User: The target is shikimate kinase from Enterococcus.

Target sequence: MDSIVLIGFMGAGKTTISKELASTIDYHRVDMDDVLVERIGPINRYFEEHGEASFRQHETKLLKEAVEQSSVIATGGGVILQKENQNVLANKMVIYLKADPEVLIERIRNDKQNIRPNAANKNDGEIKKLFFSREKLYEKLAKVTVDTSYKTPQEIVQEILEKVGL

Starting nanobody, numbered sequentially along the chain: QVQLVESGGGLVQPGGSLRLSCAASGRAFDSIWMNWVRQPPGKGLEWVSGIITELGIKTYADSVEGRFTIIRDNDKKMVYLQMTSLKTEDTAVYYCAKGFETSKFIYFDYEGQGTQVTVSS

This is the structural model for those sequences.
């Protein structure tokens, strides 16, 4: 009963791939951001009322719960930024969903489901800088890297299954 | 109440320098991703710089890289933005903000009134 943890920058496909992979292997699907919103409400409101440290405790608790189930876990972008969460992931099947920065930018622009109160302007250079600042962390944590740039979700899931031996 | 208060702005000539300060009270200083964002006249917010506190990773927008430095001072519970080689394009209200990233978007949470930087010749 081993969890599979998806990490990667926003736009890399964590939401779509977690859904398809979990369905294919009959695992629970855990989208950490969606579960957190269901548990504690809108994130910015929670920060205002209870502070970031309290939010991070909920995030870490959810991660610890999810990795103990037969689950495919789509992580939030900030999960890898805390050392405690890195320690939780150290012995898990962590898959880095990688994409070219230009592909990430296009996917972020085209996502009609985004909600962005108080968001700063998202120019391409800023997104690339954030991506490069995080790339080594993703590579360090992952046991498997899968490039999603020019593949269908089905192709990506098949590559994951082959690489993890399912 | 969590509060971030900006100061240090002013009027400066092109090529000049300023250091912006962000006093963080309560739990705001413990944020894992602290940022500076700015709002130029008549435009939306722009991200300027950030620091991931546990990892010490500093990032900068292309427009300010090499000229601005983000600094975190644990003893004083302050975050600074050291600005040099200022340009008229840097004219904006500057805010200190906590950064948050989800699987779908990035957003910045700021609470202060900001500090005005005006660069004019």
């Amino acid at each position: 009963m081993d969890s599979i943890v998806l990490i990667g920058f926003m736009g890399a496909g964590k939401t779509t791939i977690s859904k398809e992979l979990a369905s294919t292997i009959d695992y629970h699907r855990v989208d950490m951001d969606d579960v957190l919103v269901e548990r504690i409400g809108p994130i910015n409101r929670y920060f205002e009322e209870h502070g970031e440290a309290s939010f991070r405790q909920h995030e870490t608790k959810l991660l610890k719960e999810a990795v103990e189930q037969s689950s495919v876990i789509a992580t939030g972008g900030g999960v890898i930024l805390q050392k405690e969460n890195q320690n939780v992931l150290a012995n898990k099947m962590v898959i880095y969903l990688k994409a070219d920065p230009e592909v990430l930018i296009e996917r972020i622009r085209n996502d009609k489901q985004n909600i962005r109160p108080n968001a700063a302007n998202k120019n391409d250079g800023e997104i690339k800088k954030l991506f490069f600042s995080r790339e080594k962390l993703y590579e360090k944590l992952a046991k498997v890297t899968v490039d999603t740039s020019y593949k269908t979700p089905q192709e990506i899931v098949q590559e994951i299954l082959e690489k993890v031996g399912l | 109440q969590v509060q971030l208060v900006e100061s240090g702005g002013g009027l400066v000539q092109p090529g000049g320098s300023l250091r912006l300060s962000c006093a963080a009270s309560g739990r705001a200083f413990d944020s894992i991703w602290m940022n500076w964002v700015r709002q130029p006249p008549g435009k939306g917010l722009e991200w300027v710089s950030g620091i991931i506190t546990e990892l010490g990773i500093k990032t900068y927008a292309d427009s300010v890289e090499g000229r601005f430095t983000i600094i975190r001072d644990n003893d004083k519970k302050m975050v600074y933005l050291q600005m040099t080689s200022l340009k008229t394009e840097d004219t904006a209200v500057y805010y200190c903000a906590k950064g948050f990233e989800t699987s779908k978007f990035i957003y910045f949470d700021y609470e202060g009134q900001g500090t005005q930087v005006t660069v004019s010749s």

Model: The structures and effects on binding are all computed, not measured, and may be mistaken.

User: What does I32H do to the nanobody?

Model: I32 rests against target R56, L81 and Q82, and its backbone hydrogen-bonds to target E52. The replacement is predicted to destabilize the complex. The variant has no reliable placement, but histidine may suit the surface around L81 less well than a branched hydrocarbon does.

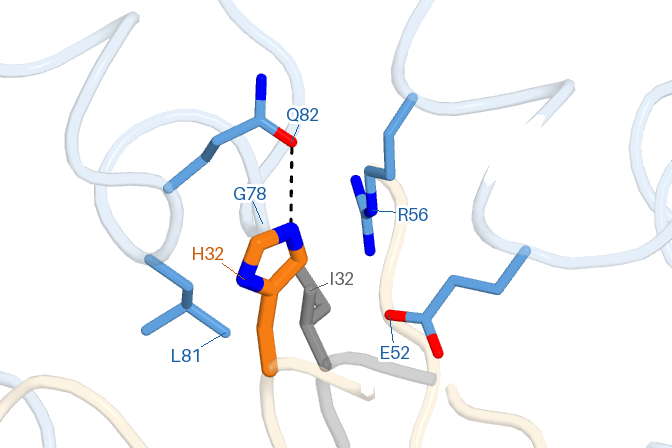
Binder I32H near target E52, R56, L81 and Q82, with the old side chain gray, the new one orange and target residues blue. Here and below, any dashes link polar atoms that lie close in one sampled model; the description keeps to bonds found in a majority of the models.

User: What about E54G?

Model: E54 hydrogen-bonds to the backbone of target K83. With glycine, predicted affinity decreases. The binding geometry is uncertain, though glycine has no side chain to make that bond and could also loosen the loop.

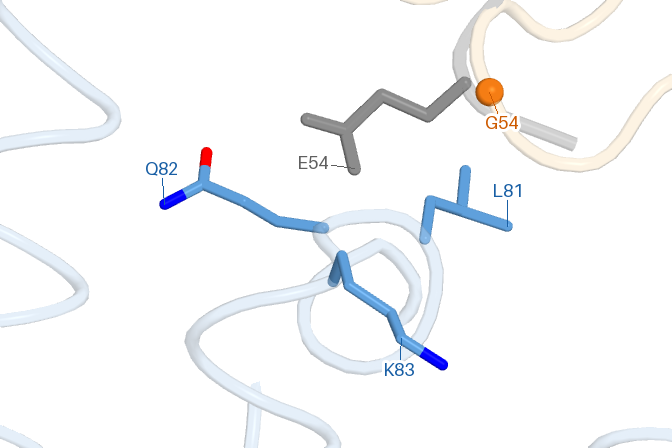
Binder E54G beside target L81, Q82 and K83.

User: How does I32S/E54N/S103D fare?

Model: I32 and E54 hold the target's L81 to K83 stretch, while S103 hydrogen-bonds to target D33 through both side chain and backbone. This variant is a poorer predicted binder. No dependable structure emerges; losing the hydrophobic I32 may matter, but the three effects cannot be separated.

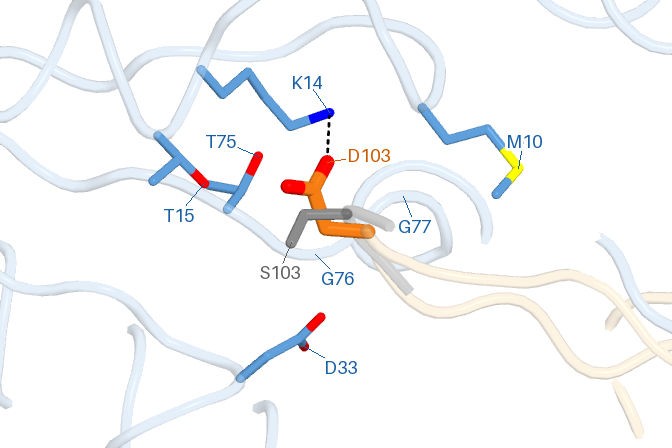
Binder S103D among target M10, K14, T15 and D33.

User: And S103D/K104R?

Model: S103 bonds to target D33, and K104 only grazes target M10, D34, Q113 and N114. Predicted affinity is essentially unchanged, so the starting design remains the current lead. D103 keeps the backbone bond, forms a salt bridge with target K14 and hydrogen-bonds to T15, while R104 pairs with target D31 and D34. The cost of stripping water from these charges may offset the gains, as may lost contacts with target H50 and E126.

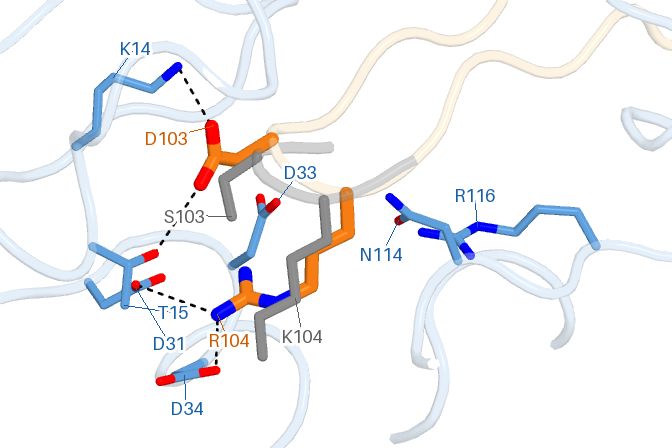
Binder S103D/K104R with target K14, T15, D31, D33 and D34.

User: What happens with F105W?

Model: F105 lies against target I115 and R116. The variant is predicted to bind about as well as the current lead and is not kept. W105 touches only I115, so the larger ring seems to add no useful packing.

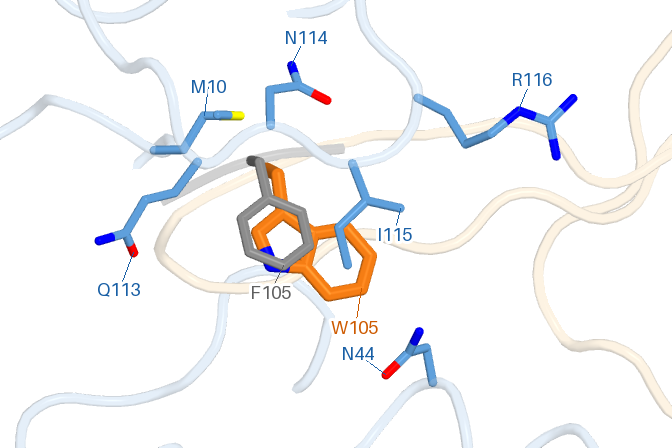
Binder F105W near target I115 and R116.

User: What is the effect of T102N/I106G/F108Y?

Model: T102 brushes target M10, D33, I43 and G77, I106 leans on target M10, and F108 meets target A120. The combination is predicted to diminish binding sharply. Its contacts cannot be assigned reliably. Removing the side chain that covers M10 is one possible cause among the three changes.

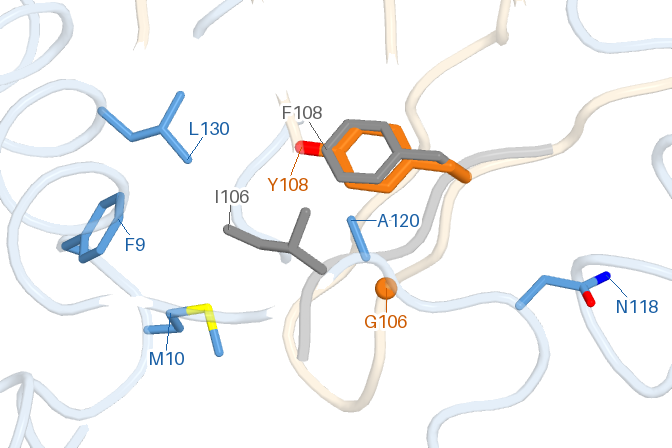
Binder F108Y and I106G, overlaid on the earlier design's pose, with target M10, N118 and A120.

User: How about W33Y?

Model: W33 sits against target L130. Tyrosine makes a poorer predicted binder. The bound arrangement is unclear, but a smaller ring may cover that leucine less effectively.

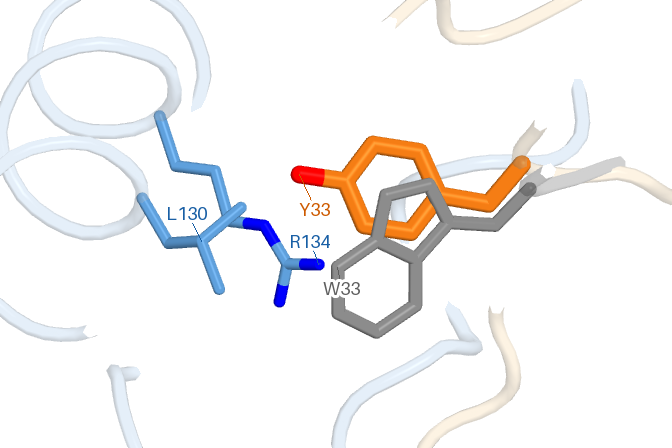
Binder W33Y with target L130 and R134.

User: What does L55I do?

Model: L55 nestles against target K83 and L137. Predicted affinity decreases, and the variant cannot be positioned with confidence. Since the two side chains are equal in size and both hydrophobic, the position of the branch probably matters.

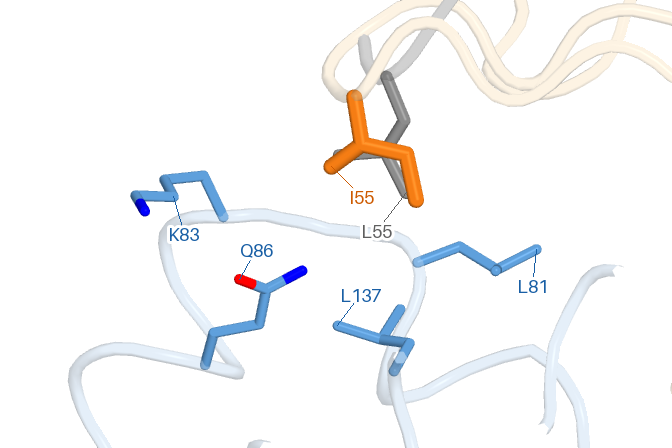
Binder L55I among target L81, K83, Q86 and L137.

User: And F100L/D109K?

Model: F100 contacts target I43 and F47, while D109 has no consistent partner. The pair is predicted to stabilize the complex greatly, and this variant becomes the current lead.

L100 keeps I43 and F47 and adds target N44 and F55. K109 lies along target F47 and E48, hydrogen-bonding to the E48 backbone. Binder K98, T102 and F105 also gain packing on this patch, although binder R27 loses its bond to target H50. Leucine may fit the hydrophobic surface more snugly than a rigid ring, and removing an acid near E48 may relieve repulsion. Neither replacement can be credited alone.

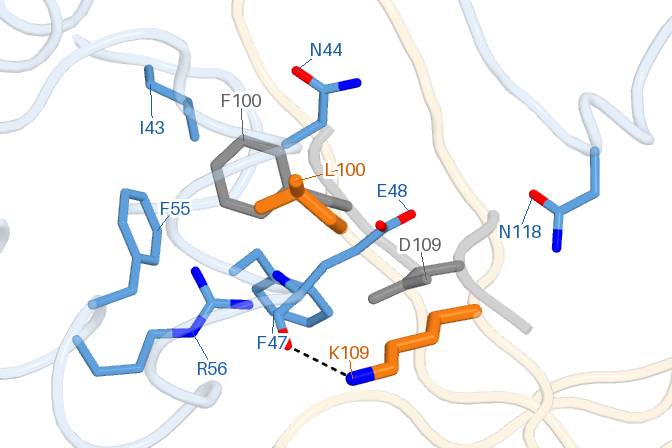
Binder F100L/D109K with target I43, N44, F47, E48 and F55.

User: What comes of T59E/S103D/K104R?

Model: T59 touches target S133, S103 bonds to target D33, and K104 skims target M10 and N114. Predicted affinity increases, so all three replacements join the current lead.

E59 adds a hydrogen bond to S133 and a salt bridge with target R134. D103 again engages target K14 and T15, and R104 pairs with target D31 and D34. Because S103D/K104R makes little difference in the starting design, E59 is a plausible source of the gain, but the background has also changed, so this is not a clean comparison.

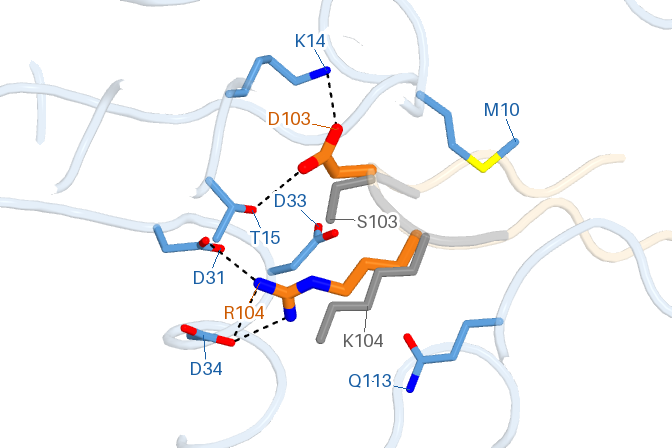
Binder S103D and K104R near target K14, T15, D31, D33 and D34.

User: What about I52V/G99A?

Model: I52 rests on target L81, and G99 makes only glancing contact with target F47 and R56. This variant is a much poorer predicted binder. V52 still reaches L81 and A99 hardly engages the target, but binder W47, L55 and E59 lose packing against target L130, L137 and S133, respectively. A shorter side chain at 52 or a less flexible backbone at 99 may shift how the nanobody sits.

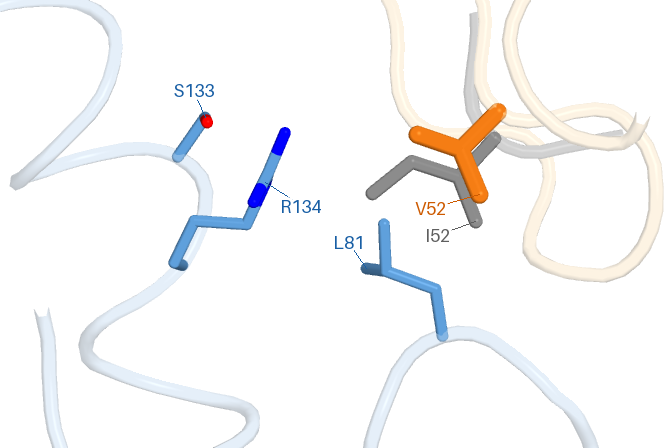
Binder I52V beside target L81, S133 and R134.

User: How does I32L/L55K/F105Y compare?

Model: I32 contacts target E52, R56, L81 and Q82, L55 meets target K83 and L137, and F105 now touches target N44. Together the replacements are predicted to destabilize the complex severely. There is no trustworthy structure to inspect. Lysine near target K83 could be repelled, and other variants at 32 and 55 suggest that both positions are sensitive to shape.

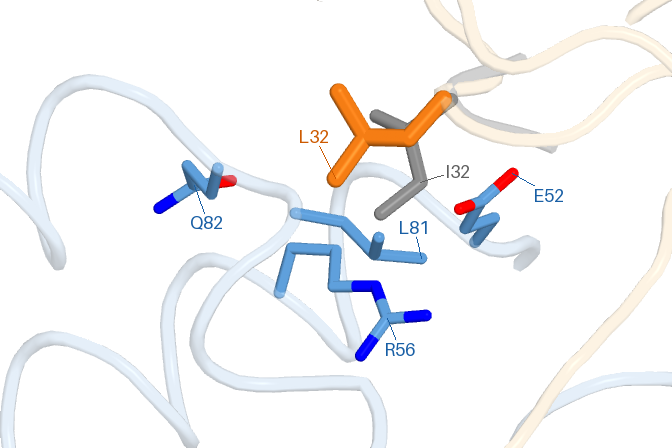
Binder I32L with target E52, R56, L81 and Q82.

User: And E54L/K98W/L100V?

Model: E54 bonds to the target's K83 backbone, K98 lies against target F47, and L100 spans target I43, N44, F47 and F55. Predicted affinity decreases steeply. L54 touches K83 without the hydrogen bond, W98 finds no lasting contact, and V100 retains only F47. Binder L55 also loses K83. Weakening two patches at once probably explains the size of the drop.

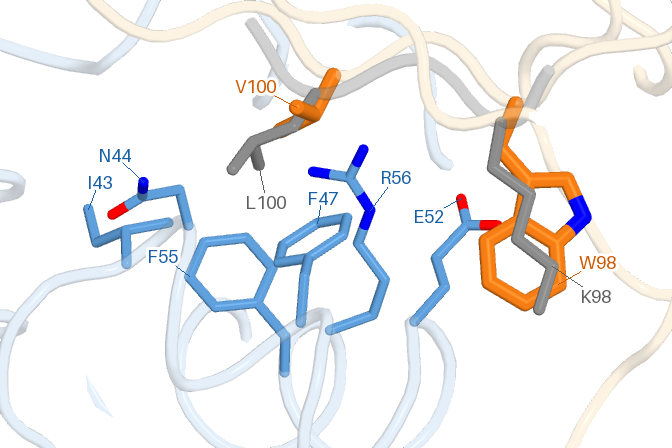
Binder L100V and K98W near target I43, N44, F47 and F55.

User: What does W33D do?

Model: W33 covers target L130. Aspartate is predicted to diminish binding greatly, and the geometry is left unresolved. A short, charged group is presumably a poor substitute for a broad ring against leucine, which fits the milder loss with tyrosine in the starting design.

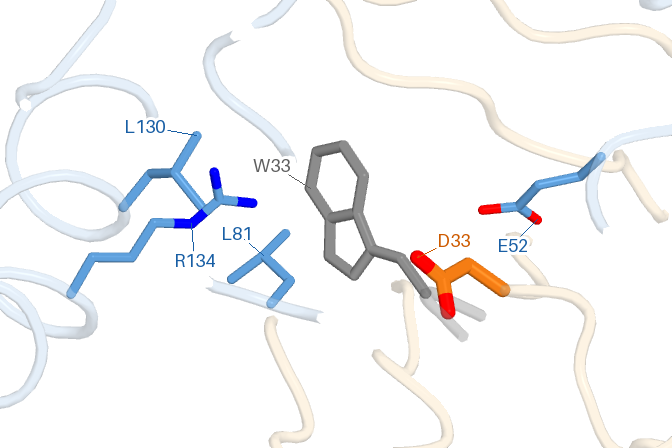
Binder W33D among target E52, L81, L130 and R134.

User: How about K109Y?

Model: K109 runs along target F47 and E48 and hydrogen-bonds to the E48 backbone. Tyrosine is predicted to boost binding and is carried into the current lead. Y109 contacts both residues without that bond, and binder Y107 loses its contact with F47. The contacts alone do not explain the gain, though an aromatic ring may complement F47 better than a flexible lysine. A positive charge appears unnecessary here.

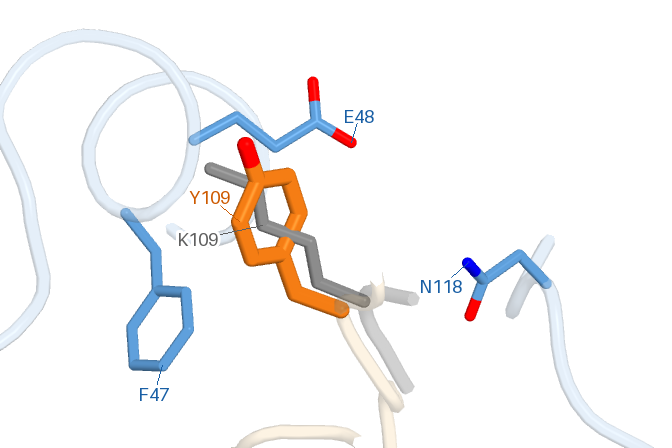
Binder K109Y with target F47, E48 and N118.

User: What happens with W33V/L100W?

Model: W33 meets target L130, while L100 sits among target I43, N44, F47 and F55. The result is a far poorer predicted binder. V33 loses L130 and merely grazes target L81, and W100 trades N44 for target R56. Binder W47 also leaves target K129 and L130 for K122, and binder I52 and E54 pick up contacts. Uncovering L130, crowding at 100, or both may outweigh those additions.

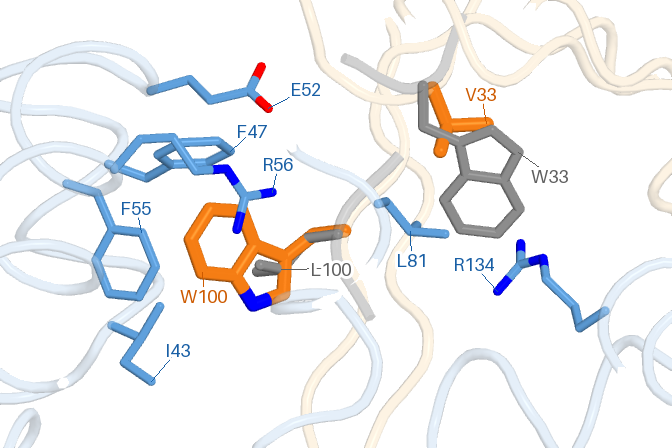
Binder W33V/L100W near target I43, F47, F55, R56 and L81.

User: And E101D/F108Y?

Model: E101 lies over target G77 and G78, shares a backbone hydrogen bond with G78 and forms a salt bridge with target R134. F108 touches target A119 and bonds through its backbone to N118. The pair is predicted to destabilize the complex.

D101 keeps both polar links but loses packing against G78. Y108 moves to target A120 and hydrogen-bonds to E126. Elsewhere, binder F105 gains target R116, while binder G99 loses a backbone bond to target R56. The loop may settle less favorably, with either replacement responsible.

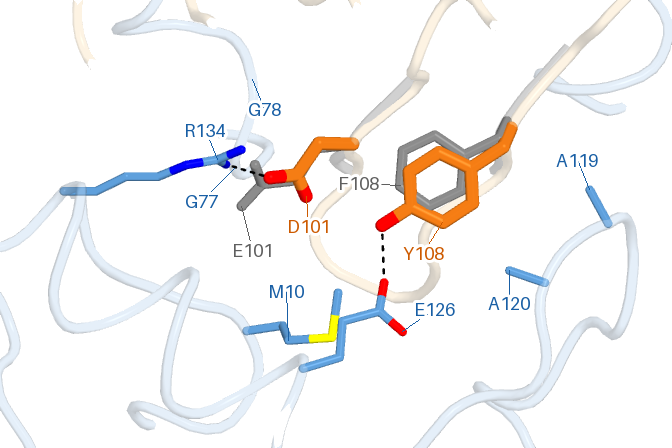
Binder E101D/F108Y with target G77, G78, A120, E126 and R134.

User: What is the effect of I57L/I106R?

Model: I57 leans on target L137, and I106 on target M10. There is a large decrease in predicted affinity. L57 leaves L137 and only brushes target S133, whereas R106 keeps M10 and adds target L130. Binder L45 and W47 lose contacts, although there is new packing on target L81 and new bonding to target D33. Lost packing and a charge in hydrophobic surroundings are both plausible costs.

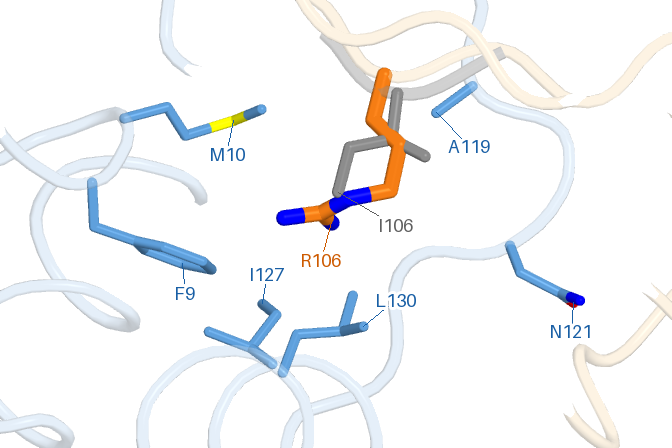
Binder I106R among target F9, M10, I127 and L130.

User: Which design comes out best overall?

Model: The variant carrying T59E/F100L/S103D/K104R/D109Y, which is a far better predicted binder than the starting nanobody and has a confidently modelled interface.

Final sequence: QVQLVESGGGLVQPGGSLRLSCAASGRAFDSIWMNWVRQPPGKGLEWVSGIITELGIKEYADSVEGRFTIIRDNDKKMVYLQMTSLKTEDTAVYYCAKGLETDRFIYFYYEGQGTQVTVSS

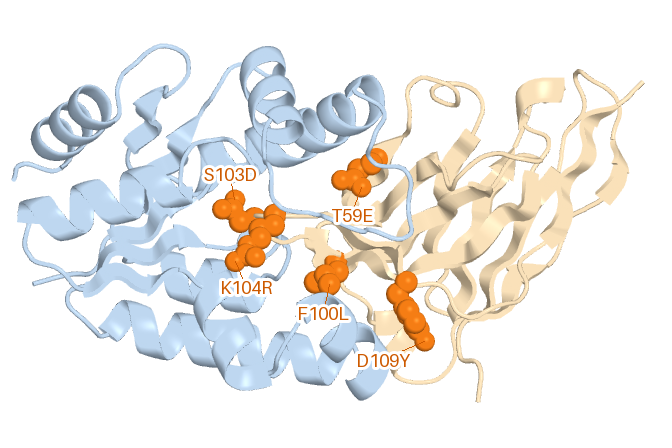
The whole final complex, with the target pale blue, the binder pale orange and side chains that differ from the start as orange spheres.

User: What does this target want from a binder?

Model: The predictions favor well-fitted hydrophobic side chains on the target's I43, F47 and F55 patch, with leucine at binder position 100 and tyrosine at 109. They also favor keeping the binder's broad W33 ring over target L130, I32 and I52 against L81, L55 and I57 against L137, and I106 against M10. Single replacements support the choices at 32, 33, 55 and 109; the others rest on combined changes.

Around this packing, the favored design matches polar partners. Binder E54 bonds to the target's K83 backbone, E59 and E101 pair with target R134, and the unvaried D62 and E65 pair with target K129. Binder D103 and R104 complement target K14 and D34, although that pair alone brings no predicted gain.

The predictions argue against shrinking W33, removing the hydrogen-bonding side chain at 54 and, more tentatively, putting charges at hydrophobic positions such as 55 and 106. Even a swap as mild as L55I lowers predicted affinity, so shape deserves as much attention as chemical class.